# Supplementary Note: Stepwise Substitutions in a Three-Helix Minibinder Against a DUF1318 Domain-Containing Protein

## Target, site and starting design

The target was a DUF1318 domain-containing protein from Pseudomonadota; the label denotes a domain of unknown function.

Target sequence: MLHIPYFLKTKPLLEIFSAIFLTLSLYGAPVRADNLEQLRASGAIGESYSGYVIARNPNAQAQANAINTQRKAIYQEKATAQRVGVDQVGKVYAIEIFKKLPTGTWFQKENGRWVRK

The binder was a 79-residue minibinder with three helices.

Starting design: SDDDEDIEFIREMFLEIVKSLRKTLRRKIKKYKLSDKLAAEALKEFERLANEAEAQIPYDLEKAPQGLFDVISFVDAVQ

Here is the predicted structure of the unmutated complex.
């Protein structure tokens, strides 16, 4: 049970959190669904503990930057709504990203080691 | 690569976040010079919230990340 000032316990914040998570999935999917999936499947990018993608070859760097710009904007919105740091939001979302990653996708741990799901 | 391995990897990620937050809480206790009593209460409540969130990992992986925001908000509120 979160014990926070009354205004932070309003039901709209909890519903907004759930809706934003769904919107992140849908918003990212229409813009990047085939591109992100292809980049993951080829190994040109990997996911990471921070909630950001990492280019694994130079050809993917511009695409990784574009994905991360959009992710940062979404994480910033959540961070503002939850009154937490944006880096903390990214790390929490990395758990959900890992859960949904297809087998064979690259993921970078906090110690810098790459693992393949 | 089966569900058990994924759950343990997710638990490891979760525990690394909690470890980082624990360090932040201890820094804040020192920075704001919380009394011994308030420090003990803050650490106890932190561990309670962290344990509550971790308990969801085997059964509801979506709720465990939400519980982490509760832990983060608690640590951020300490002053």
């Amino acid at each position: 049970m979160l014990h926070i000032p009354y205004f932070l316990k309003t039901k709209p914040l909890l519903e907004i959190f759930s809706a934003i998570f769904l919107t992140l999935s849908l918003y990212g999917a229409p813009v990047r669904a085939d591109n992100l999936e292809q980049l993951r499947a080829s190994g040109a990018i990997g996911e990471s503990y921070s909630g950001y993608v990492i280019a694994r070859n130079p050809n993917a760097q511009a695409q990784a930057n574009a994905i991360n710009t959009q992710r940062k904007a979404i994480y910033q919105e959540k961070a503002t709504a939850q009154r937490v740091g944006v880096d903390q939001v990214g790390k929490v979302y990395a758990i959900e990203i890992f859960k949904k990653l297809p087998t064979g996708t690259w993921f970078q741990k906090e110690n810098g080691r790459w693992v393949r799901k | 690569s089966d569900d058990d391995e994924d759950i343990e990897f997710i638990r490891e990620m979760f525990l690394e976040i909690v470890k980082s937050l624990r360090k932040t809480l201890r820094r804040k206790i020192k920075k704001y010079k919380l009394s011994d009593k308030l420090a003990a209460e803050a650490l106890k409540e932190f561990e309670r919230l962290a344990n509550e969130a971790e308990a969801q990992i085997p059964y509801d992986l979506e709720k465990a990340p939400q519980g982490l925001f509760d832990v983060i908000s608690f640590v951020d509120a300490v002053q």

The site centered on a target helix that presents Val89, Val92, Tyr93, Ala94, Ile95 and Phe98, with Phe107 on a neighboring strand. Around this hydrophobic strip lay charged target residues: Lys91, Lys99, Lys109 and Lys117, as well as Glu96 and Glu110. The binder met it with helices 1 and 3. On helix 1, Phe9, Ile10 and Met13 covered the region around target Phe98, while Asp6 and Glu12 formed salt bridges with target Lys117 and Lys109. On helix 3, Leu68, Phe69 and Ile72 lay against the other end of the target helix. Binder Glu16 sat near target Glu110, a pairing of like charges.

Substitutions were made in sequence, each set on the best design so far, called here the working design. All structures and outcomes were computed, and no experiment has yet tested any of them.

## Trial 1: Leu68 to Phe, Phe69 to Ile, Asp76 to Tyr

All three positions lie on helix 3. In the starting design, Leu68 packed against target Val92, and Phe69 covered target Lys78, Val89, Val92 and Tyr93. Asp76 only grazed target Arg83.

According to the prediction, the triple variant bound the target worse than the working design, which was therefore retained. The binder shifted. Phe68 moved to target Ile95, Ile69 turned to target Phe17 and Phe21, and Tyr76 packed against target Val84, Gly85 and Gln88. The loss of the broad aromatic contact made by Phe69 may have contributed, although the three changes were not separated.

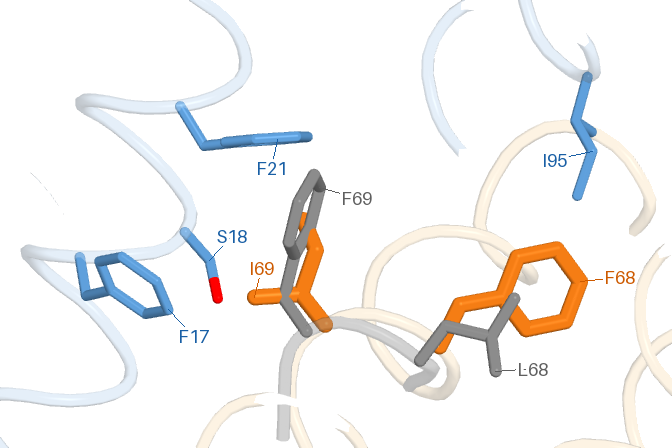
Close-up of Leu68 to Phe and Phe69 to Ile, with the old side chains in gray, the new ones in orange and target residues Phe17, Ser18, Phe21 and Ile95 in blue. In every panel, a dashed line is a polar contact in that particular model; the discussion ignores those that don't recur across predictions.

## Trial 2: Phe69 to Leu, Ser73 to Phe, Asp76 to Met

Phe69 again began with its four target contacts. Ser73, one turn further along helix 3, lightly touched target Gln82 and Val84, and Asp76 lay at the edge near target Arg83.

Predicted affinity for the triple variant went down by a large margin, and the working design stayed as it was. Leu69 kept target Val92 but otherwise turned to Phe17 and Phe21. Phe73 packed on target Phe7 and Leu13, while Met76 still made only slight contact with Arg83. On helix 1, Ile10 lost target Ile95. The new hydrophobic contacts apparently did not repay those given up, but the contribution of each substitution is unknown.

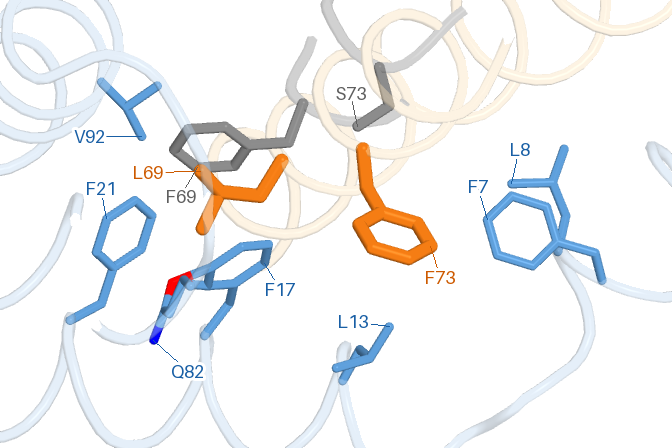
Close-up of Phe69 to Leu and Ser73 to Phe, with target residues Phe7, Leu8, Leu13, Phe17, Phe21, Gln82 and Val92.

## Trial 3: Phe9 to Val, Glu16 to Asn, Ser73 to Arg

On helix 1, Phe9 packed against target Phe98, Phe107, Lys109 and Val115, and Glu16 faced the like charge of target Glu110. On helix 3, Ser73 had only light contact with target Gln82 and Val84.

Consider these three substitutions together: relative to the working design, the predicted affinity of the binder for the target was raised. The variant became the new working design. Val9 kept only target Phe98, whereas Arg73 hydrogen-bonded to both the side chain and the backbone of target Gln82. Asn16 lightly touched Glu110, Ser1 reached target Lys117, and Phe69 gained target Val84. Relief of the charge repulsion at position 16 and the new polar contacts at position 73 are plausible reasons, though the trial could not divide the credit.

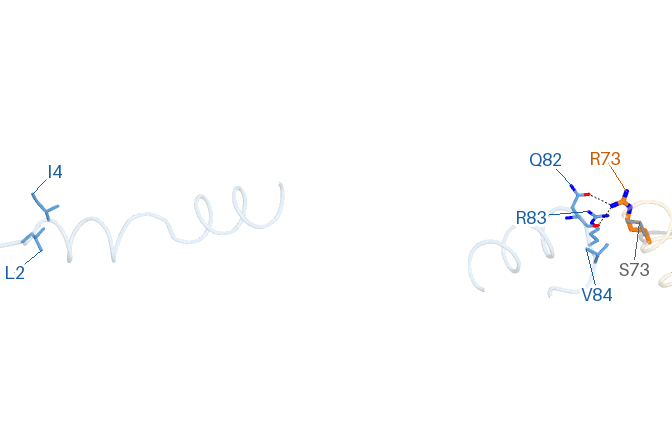
Close-up of Ser73 to Arg, with target residues Leu2, Ile4, Gln82, Arg83 and Val84.

## Trial 4: Val9 to Trp, Ile10 to Tyr, Pro65 to Glu

Val9 rested on target Phe98, and its neighbor Ile10 on target Ile95, Phe98 and Lys99. Pro65, near the start of helix 3, touched target Val92.

In our computational screen, this combination was predicted to weaken binding, and the working design was kept. Trp9 still met Phe98, but Tyr10 retained only Ile95. Glu65 lay against Val92 and Tyr93. Contacts were gained by Ile17, Gln66 and Phe69, while Ser1 lost target Lys117 and Asp6 lost Phe98. The two large aromatic side chains may have fitted less well on helix 1, but the effect of Glu65 cannot be separated from theirs.

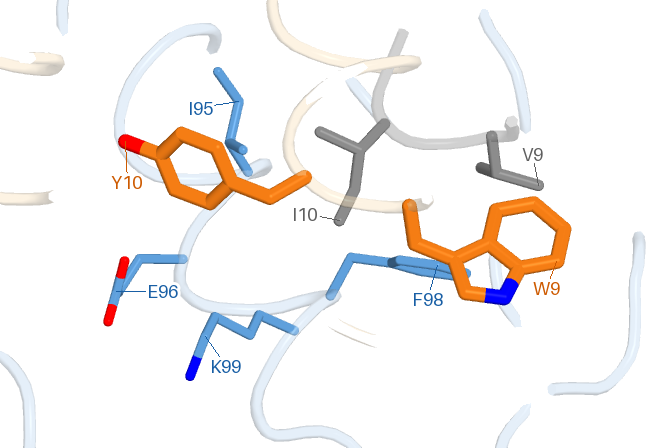
Close-up of Val9 to Trp and Ile10 to Tyr, with target residues Ile95, Glu96, Phe98 and Lys99.

## Trial 5: Val9 to Ser, Ile17 to Leu, Leu68 to Glu

Before the change, Val9 packed on target Phe98, Ile17 on target Lys91 and Val92, and Leu68 on target Val92.

Predicted binding affinity following the three substitutions turned out much lower, so none was carried forward. The binder was modelled in a different pose. Ser9 still touched Phe98, and Leu17 met target Thr23, Gln88 and Val92, but Glu68 had no lasting contact with the target. A charged side chain is a poor match for hydrophobic Val92, which may explain part of the loss.

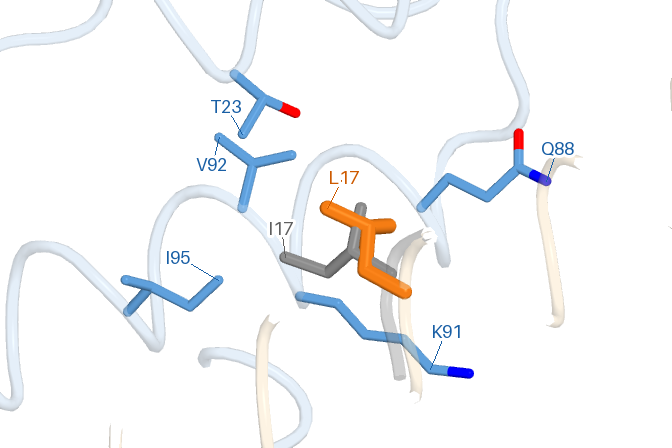
Close-up of Ile17 to Leu, with target residues Thr23, Gln88, Lys91, Val92 and Ile95.

## Trial 6: Thr24 to Asp, Ala50 to Val, Asp76 to Asn

None of the three original residues held a lasting contact with the target. Thr24 is on helix 1, Ala50 on helix 2 and Asp76 near the end of helix 3.

Given these substitutions, the model expected binding that was improved, and the variant became the working design. Asp24 and Val50 remained clear of the target. Asn76 came only lightly against target Arg83, Val84 and Gln88. These contacts do not explain the gain, and no single substitution can be credited with it.

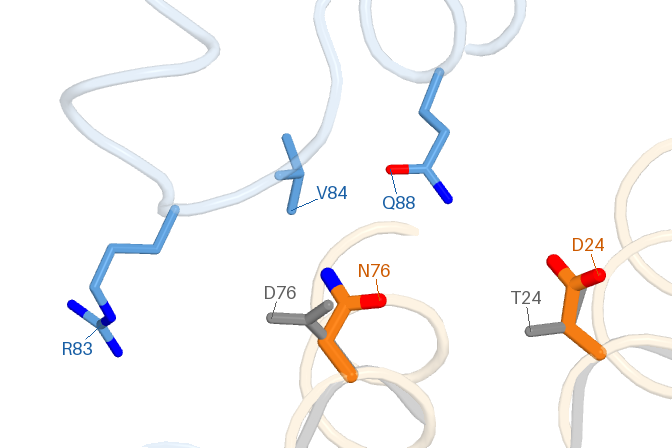
Close-up of Thr24 to Asp and Asp76 to Asn, with target residues Arg83, Val84 and Gln88.

## Trial 7: Ile10 to Tyr, Leu68 to Phe, Asp70 to Ser

Ile10 packed against target Ile95, Phe98 and Lys99, and Leu68 against target Val92. Asp70, on helix 3, just reached target Leu8.

According to the prediction, the triple variant bound the target worse than the working design, which remained in place. Tyr10 kept Ile95 and Lys99 but lost Phe98. Phe68 held Val92 and added Ile95, and Ser70 lost its slight contact. Asp6 no longer formed its salt bridge with target Lys117, although it still lay against that residue. The lost charge pairing may have offset the added aromatic contact.

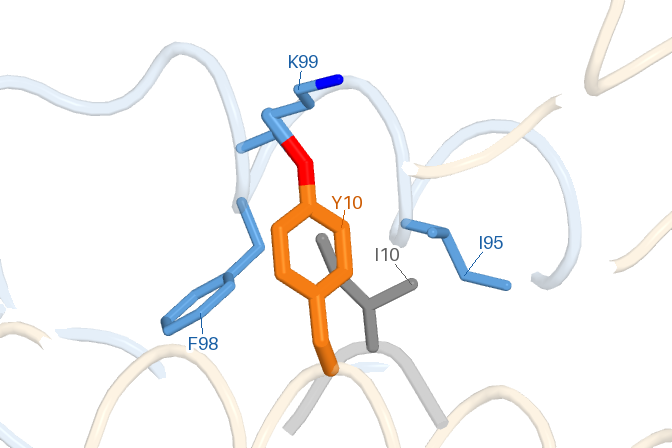
Close-up of Ile10 to Tyr, with target residues Ile95, Phe98 and Lys99.

## Trial 8: Asn16 to His

In the working design, Asn16 on helix 1 hydrogen-bonded to target Glu110.

Predicted affinity for the Asn16 to His variant stayed about the same, and asparagine was retained. His16 packed against target Tyr49 and Glu110 in place of the hydrogen bond. The two sets of contacts seem to have been roughly equivalent in value.

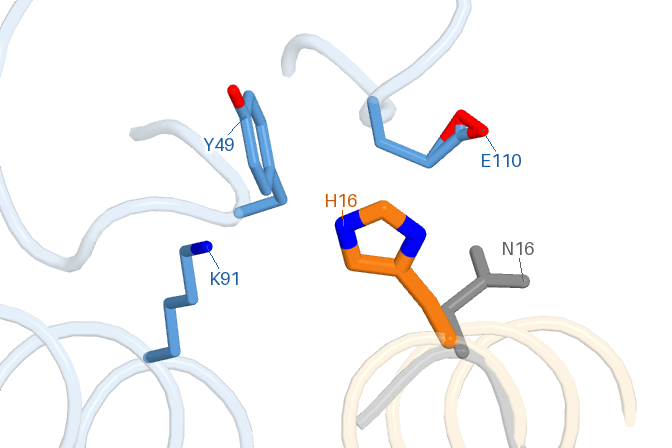
Close-up of Asn16 to His, with target residues Tyr49, Lys91 and Glu110.

## Trial 9: Pro65 to Leu

Pro65 on helix 3 packed against target Ile95.

Consider Pro65 to Leu: relative to the working design, the predicted affinity of this binder for the target was raised, and Leu65 was carried forward. It touched both Val92 and Ile95 on the target, and after a shift in pose the nearby Leu61 also reached Ile95. As the only change, it can be credited with the predicted gain. The likely reason is that leucine's longer hydrophobic side chain covered more of this nonpolar patch.

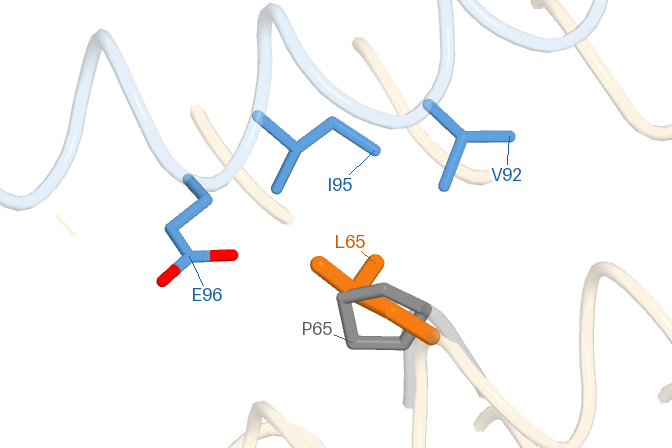
Close-up of Pro65 to Leu, with target residues Val92, Ile95 and Glu96.

## Trial 10: Asn16 to Arg, Leu65 to Tyr, Phe69 to Val

Asn16 was hydrogen-bonded to target Glu110, Leu65 covered target Val92 and Ile95, and Phe69 packed against target Val84, Val89, Val92 and Tyr93.

In our computational screen, the combination was predicted to weaken binding severely, and the working design was unchanged. Arg16 formed a salt bridge with Glu110, but neither Tyr65 nor Val69 kept a lasting contact with the target, and Leu61 lost Ile95. The new charge pair apparently could not make up for the hydrophobic contact lost on helix 3.

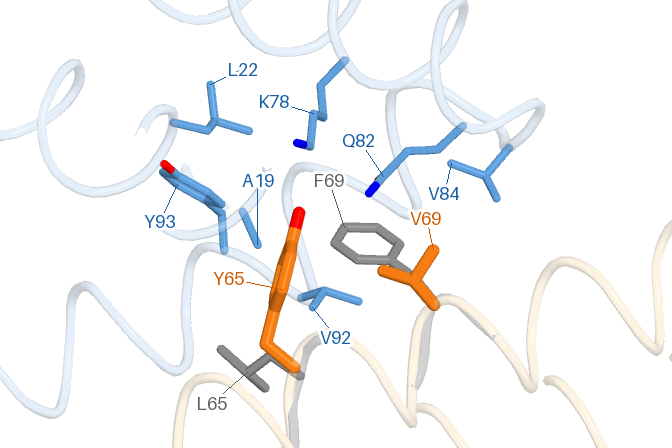
Close-up of Leu65 to Tyr and Phe69 to Val, with target residues Ala19, Leu22, Lys78, Gln82, Val84, Val92 and Tyr93.

## Trial 11: Glu12 to Phe, Asn16 to Gly, Leu61 to Ala

Glu12 formed a salt bridge with target Lys109, Asn16 a hydrogen bond with target Glu110, and Leu61 packed against target Ile95 and Lys99.

Predicted binding affinity following these substitutions turned out far lower, and all three were set aside. Phe12 and Gly16 made no lasting target contact, Ala61 kept only Lys99, and Ile10 lost Phe98. The variant gave up a charge pair, a hydrogen bond and hydrophobic contact at once, a likely but undivided cause.

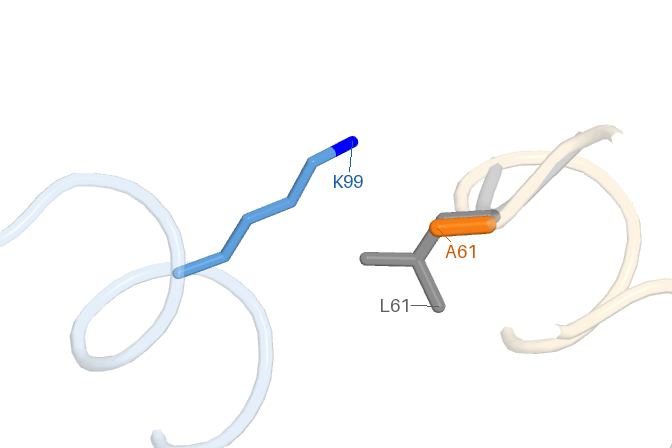
Close-up of Leu61 to Ala, with target residue Lys99.

## Trial 12: Arg73 to His

Arg73 on helix 3 was hydrogen-bonded to target Gln82.

Given Arg73 to His, the model expected binding that was essentially unaltered, and arginine stayed. The His73 side chain bonded to the backbone of Gln82 and packed on target Leu13. Leu65 gained target Phe17, while Phe69 lost Val89. Keeping a polar link to Gln82 may be why little changed.

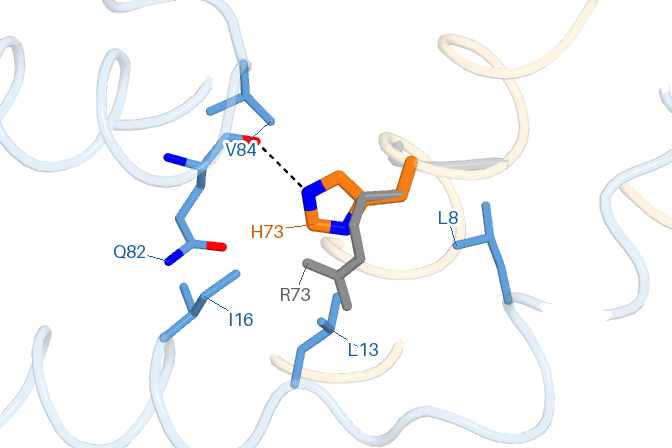
Close-up of Arg73 to His, with target residues Leu8, Leu13, Ile16, Gln82 and Val84.

## Trial 13: Phe69 to Trp

Phe69 packed against target Val84, Val89, Val92 and Tyr93.

According to the prediction, the Phe69 to Trp variant bound the target about as well as the working design, which kept phenylalanine. Trp69 held Val89, Val92 and Tyr93 but gave up Val84, with a shift in pose. Both side chains are large and aromatic, which probably accounts for the similar result.

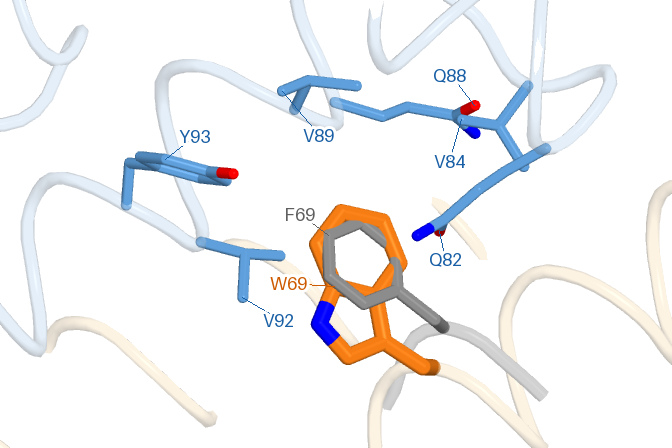
Close-up of Phe69 to Trp, with target residues Gln82, Val84, Gln88, Val89, Val92 and Tyr93.

## Trial 14: Phe14 to Ile

Phe14, on helix 1, made only marginal contact with target Ile95.

Predicted affinity for the Phe14 to Ile variant stayed about the same, and the substitution was not adopted. Ile14 packed more firmly on Ile95. Phe69 gained target Gln82, and Arg73 bonded to the Gln82 backbone but also came near the like charge of target Arg83. That repulsion may have offset the gains.

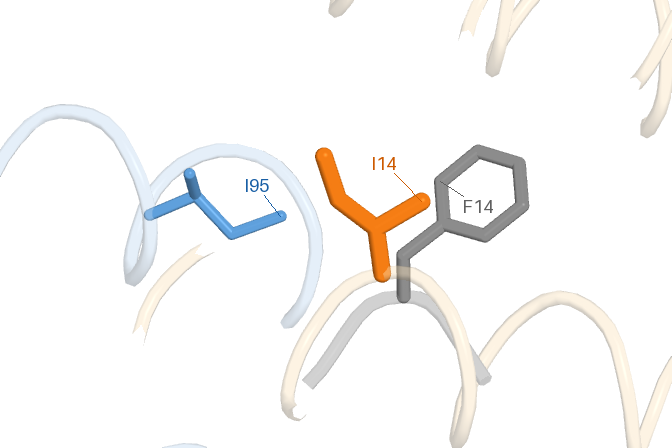
Close-up of Phe14 to Ile, with target residue Ile95.

## Trial 15: Asp6 to Asn, Ile17 to Phe, Leu65 to Met

Asp6 packed on target Phe98 and formed a salt bridge with target Lys117. Ile17 met target Lys91 and Val92, and Leu65 met target Val92 and Ile95.

Consider the three together: relative to the working design, predicted affinity was neither raised nor lowered appreciably, and the design was left as it was. Asn6 kept Phe98 without the salt bridge. Phe17 added target Gln88, and Met65 touched target Phe21, Val92, Tyr93 and Glu96. Asn16 lost its hydrogen bond to Glu110. Wider hydrophobic contact may have balanced the polar losses.

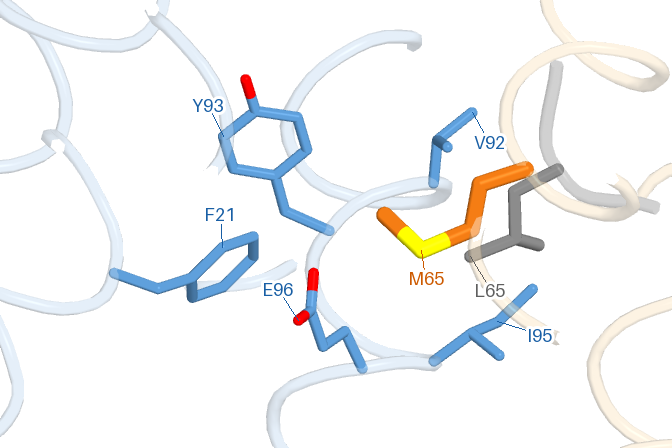
Close-up of Leu65 to Met, with target residues Phe21, Val92, Tyr93, Ile95 and Glu96.

## Trial 16: Asp4 to Glu

Asp4, near the start of helix 1, had no lasting contact with the target.

In our computational screen, Asp4 to Glu was predicted to leave binding about unchanged, and aspartate was retained. Glu4 also stayed clear of the target, and it carries the same charge. The hydrogen bond between Asn16 and target Glu110 was absent from this model, for no evident reason.

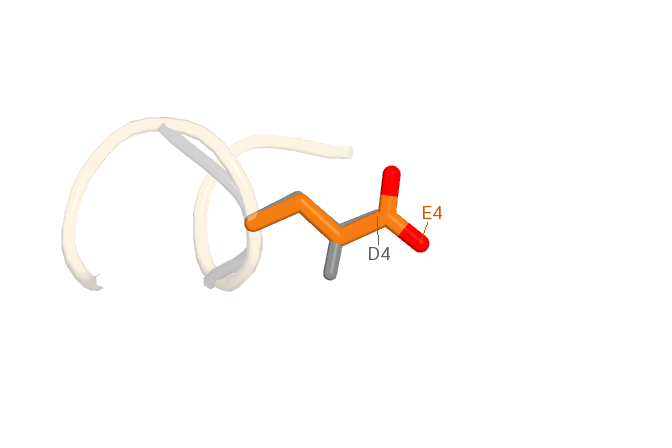
Close-up of Asp4 to Glu, with no target residue near enough to be drawn.

## Trial 17: Arg73 to Gln

Arg73 was again hydrogen-bonded to target Gln82.

Predicted binding affinity following Arg73 to Gln turned out about the same, and arginine was kept. The Gln73 side chain bonded to the Gln82 backbone and packed on target Leu13. As with histidine, a polar contact with Gln82 survived, which may explain the result.

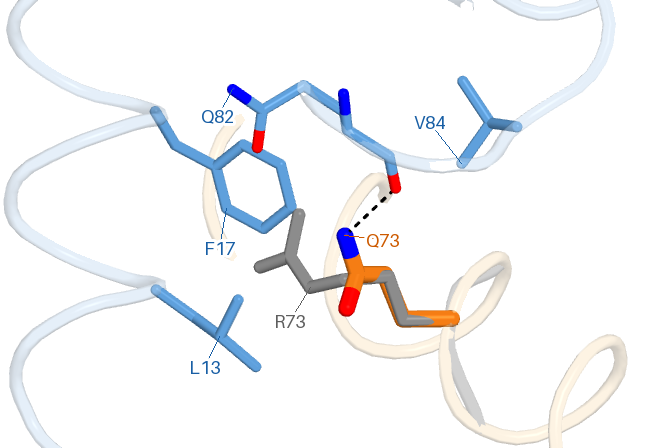
Close-up of Arg73 to Gln, with target residues Leu13, Phe17, Gln82 and Val84.

## Final design

The best design overall was the one established by Pro65 to Leu in trial 9. It combined Val9, Asn16, Asp24, Val50, Leu65, Arg73 and Asn76, and was predicted to bind far better than the starting design, with a confidently modelled interface.

Final design: SDDDEDIEVIREMFLNIVKSLRKDLRRKIKKYKLSDKLAAEALKEFERLVNEAEAQIPYDLEKALQGLFDVIRFVNAVQ

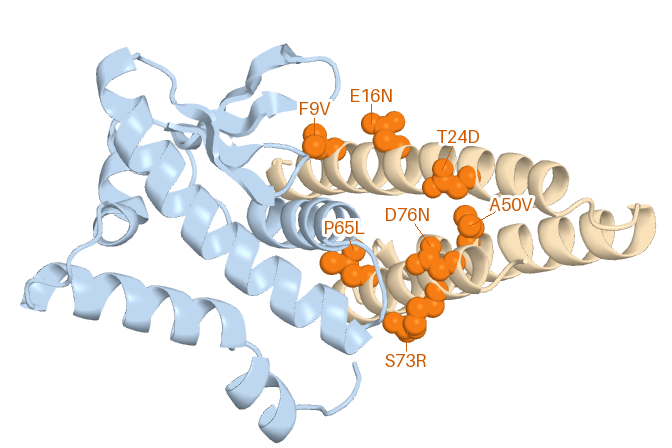
The whole final complex, with the target in pale blue, the binder in pale orange and the side chains that differ from the starting design shown as orange spheres.

## What this target wants from a binder

The predictions favor a binder that lays two helices along the target's hydrophobic strip and places polar groups at its edges. On helix 3, position 65 has the clearest evidence: leucine alone improved on proline. Methionine was tolerated within a neutral combination, while glutamate and tyrosine appeared only in weaker ones. Position 69 favors a large aromatic residue, since tryptophan matched phenylalanine, whereas isoleucine, leucine and valine all occurred in losing combinations. Leucine is the safer choice at positions 61 and 68, although the alternatives were never tested alone.

On helix 1, isoleucine at position 10 suits target Ile95, Phe98 and Lys99; tyrosine there was part of two weaker combinations. Valine at position 9 belonged to an improved set, while tryptophan and serine belonged to weaker ones. Met13 touched the same hydrophobic region throughout the favored designs but was never varied.

At the edges, position 73 favors a polar side chain that can reach target Gln82: arginine, histidine and glutamine were predicted to be nearly equivalent. Position 16 accepts asparagine or histidine beside target Glu110, and the acidic residue found there originally is best avoided. Glu12 pairs sensibly with target Lys109, and its loss coincided with a much weaker prediction. Asp6 pairs with target Lys117, but this salt bridge may be dispensable, since asparagine was tolerated in a neutral combination.

The main things to avoid are a charged residue against target Val92, smaller replacements for Phe69, and exchanges that win one polar contact at the expense of the hydrophobic core. Most of these cautions rest on combined substitutions, so they are best treated as leads for single-residue tests.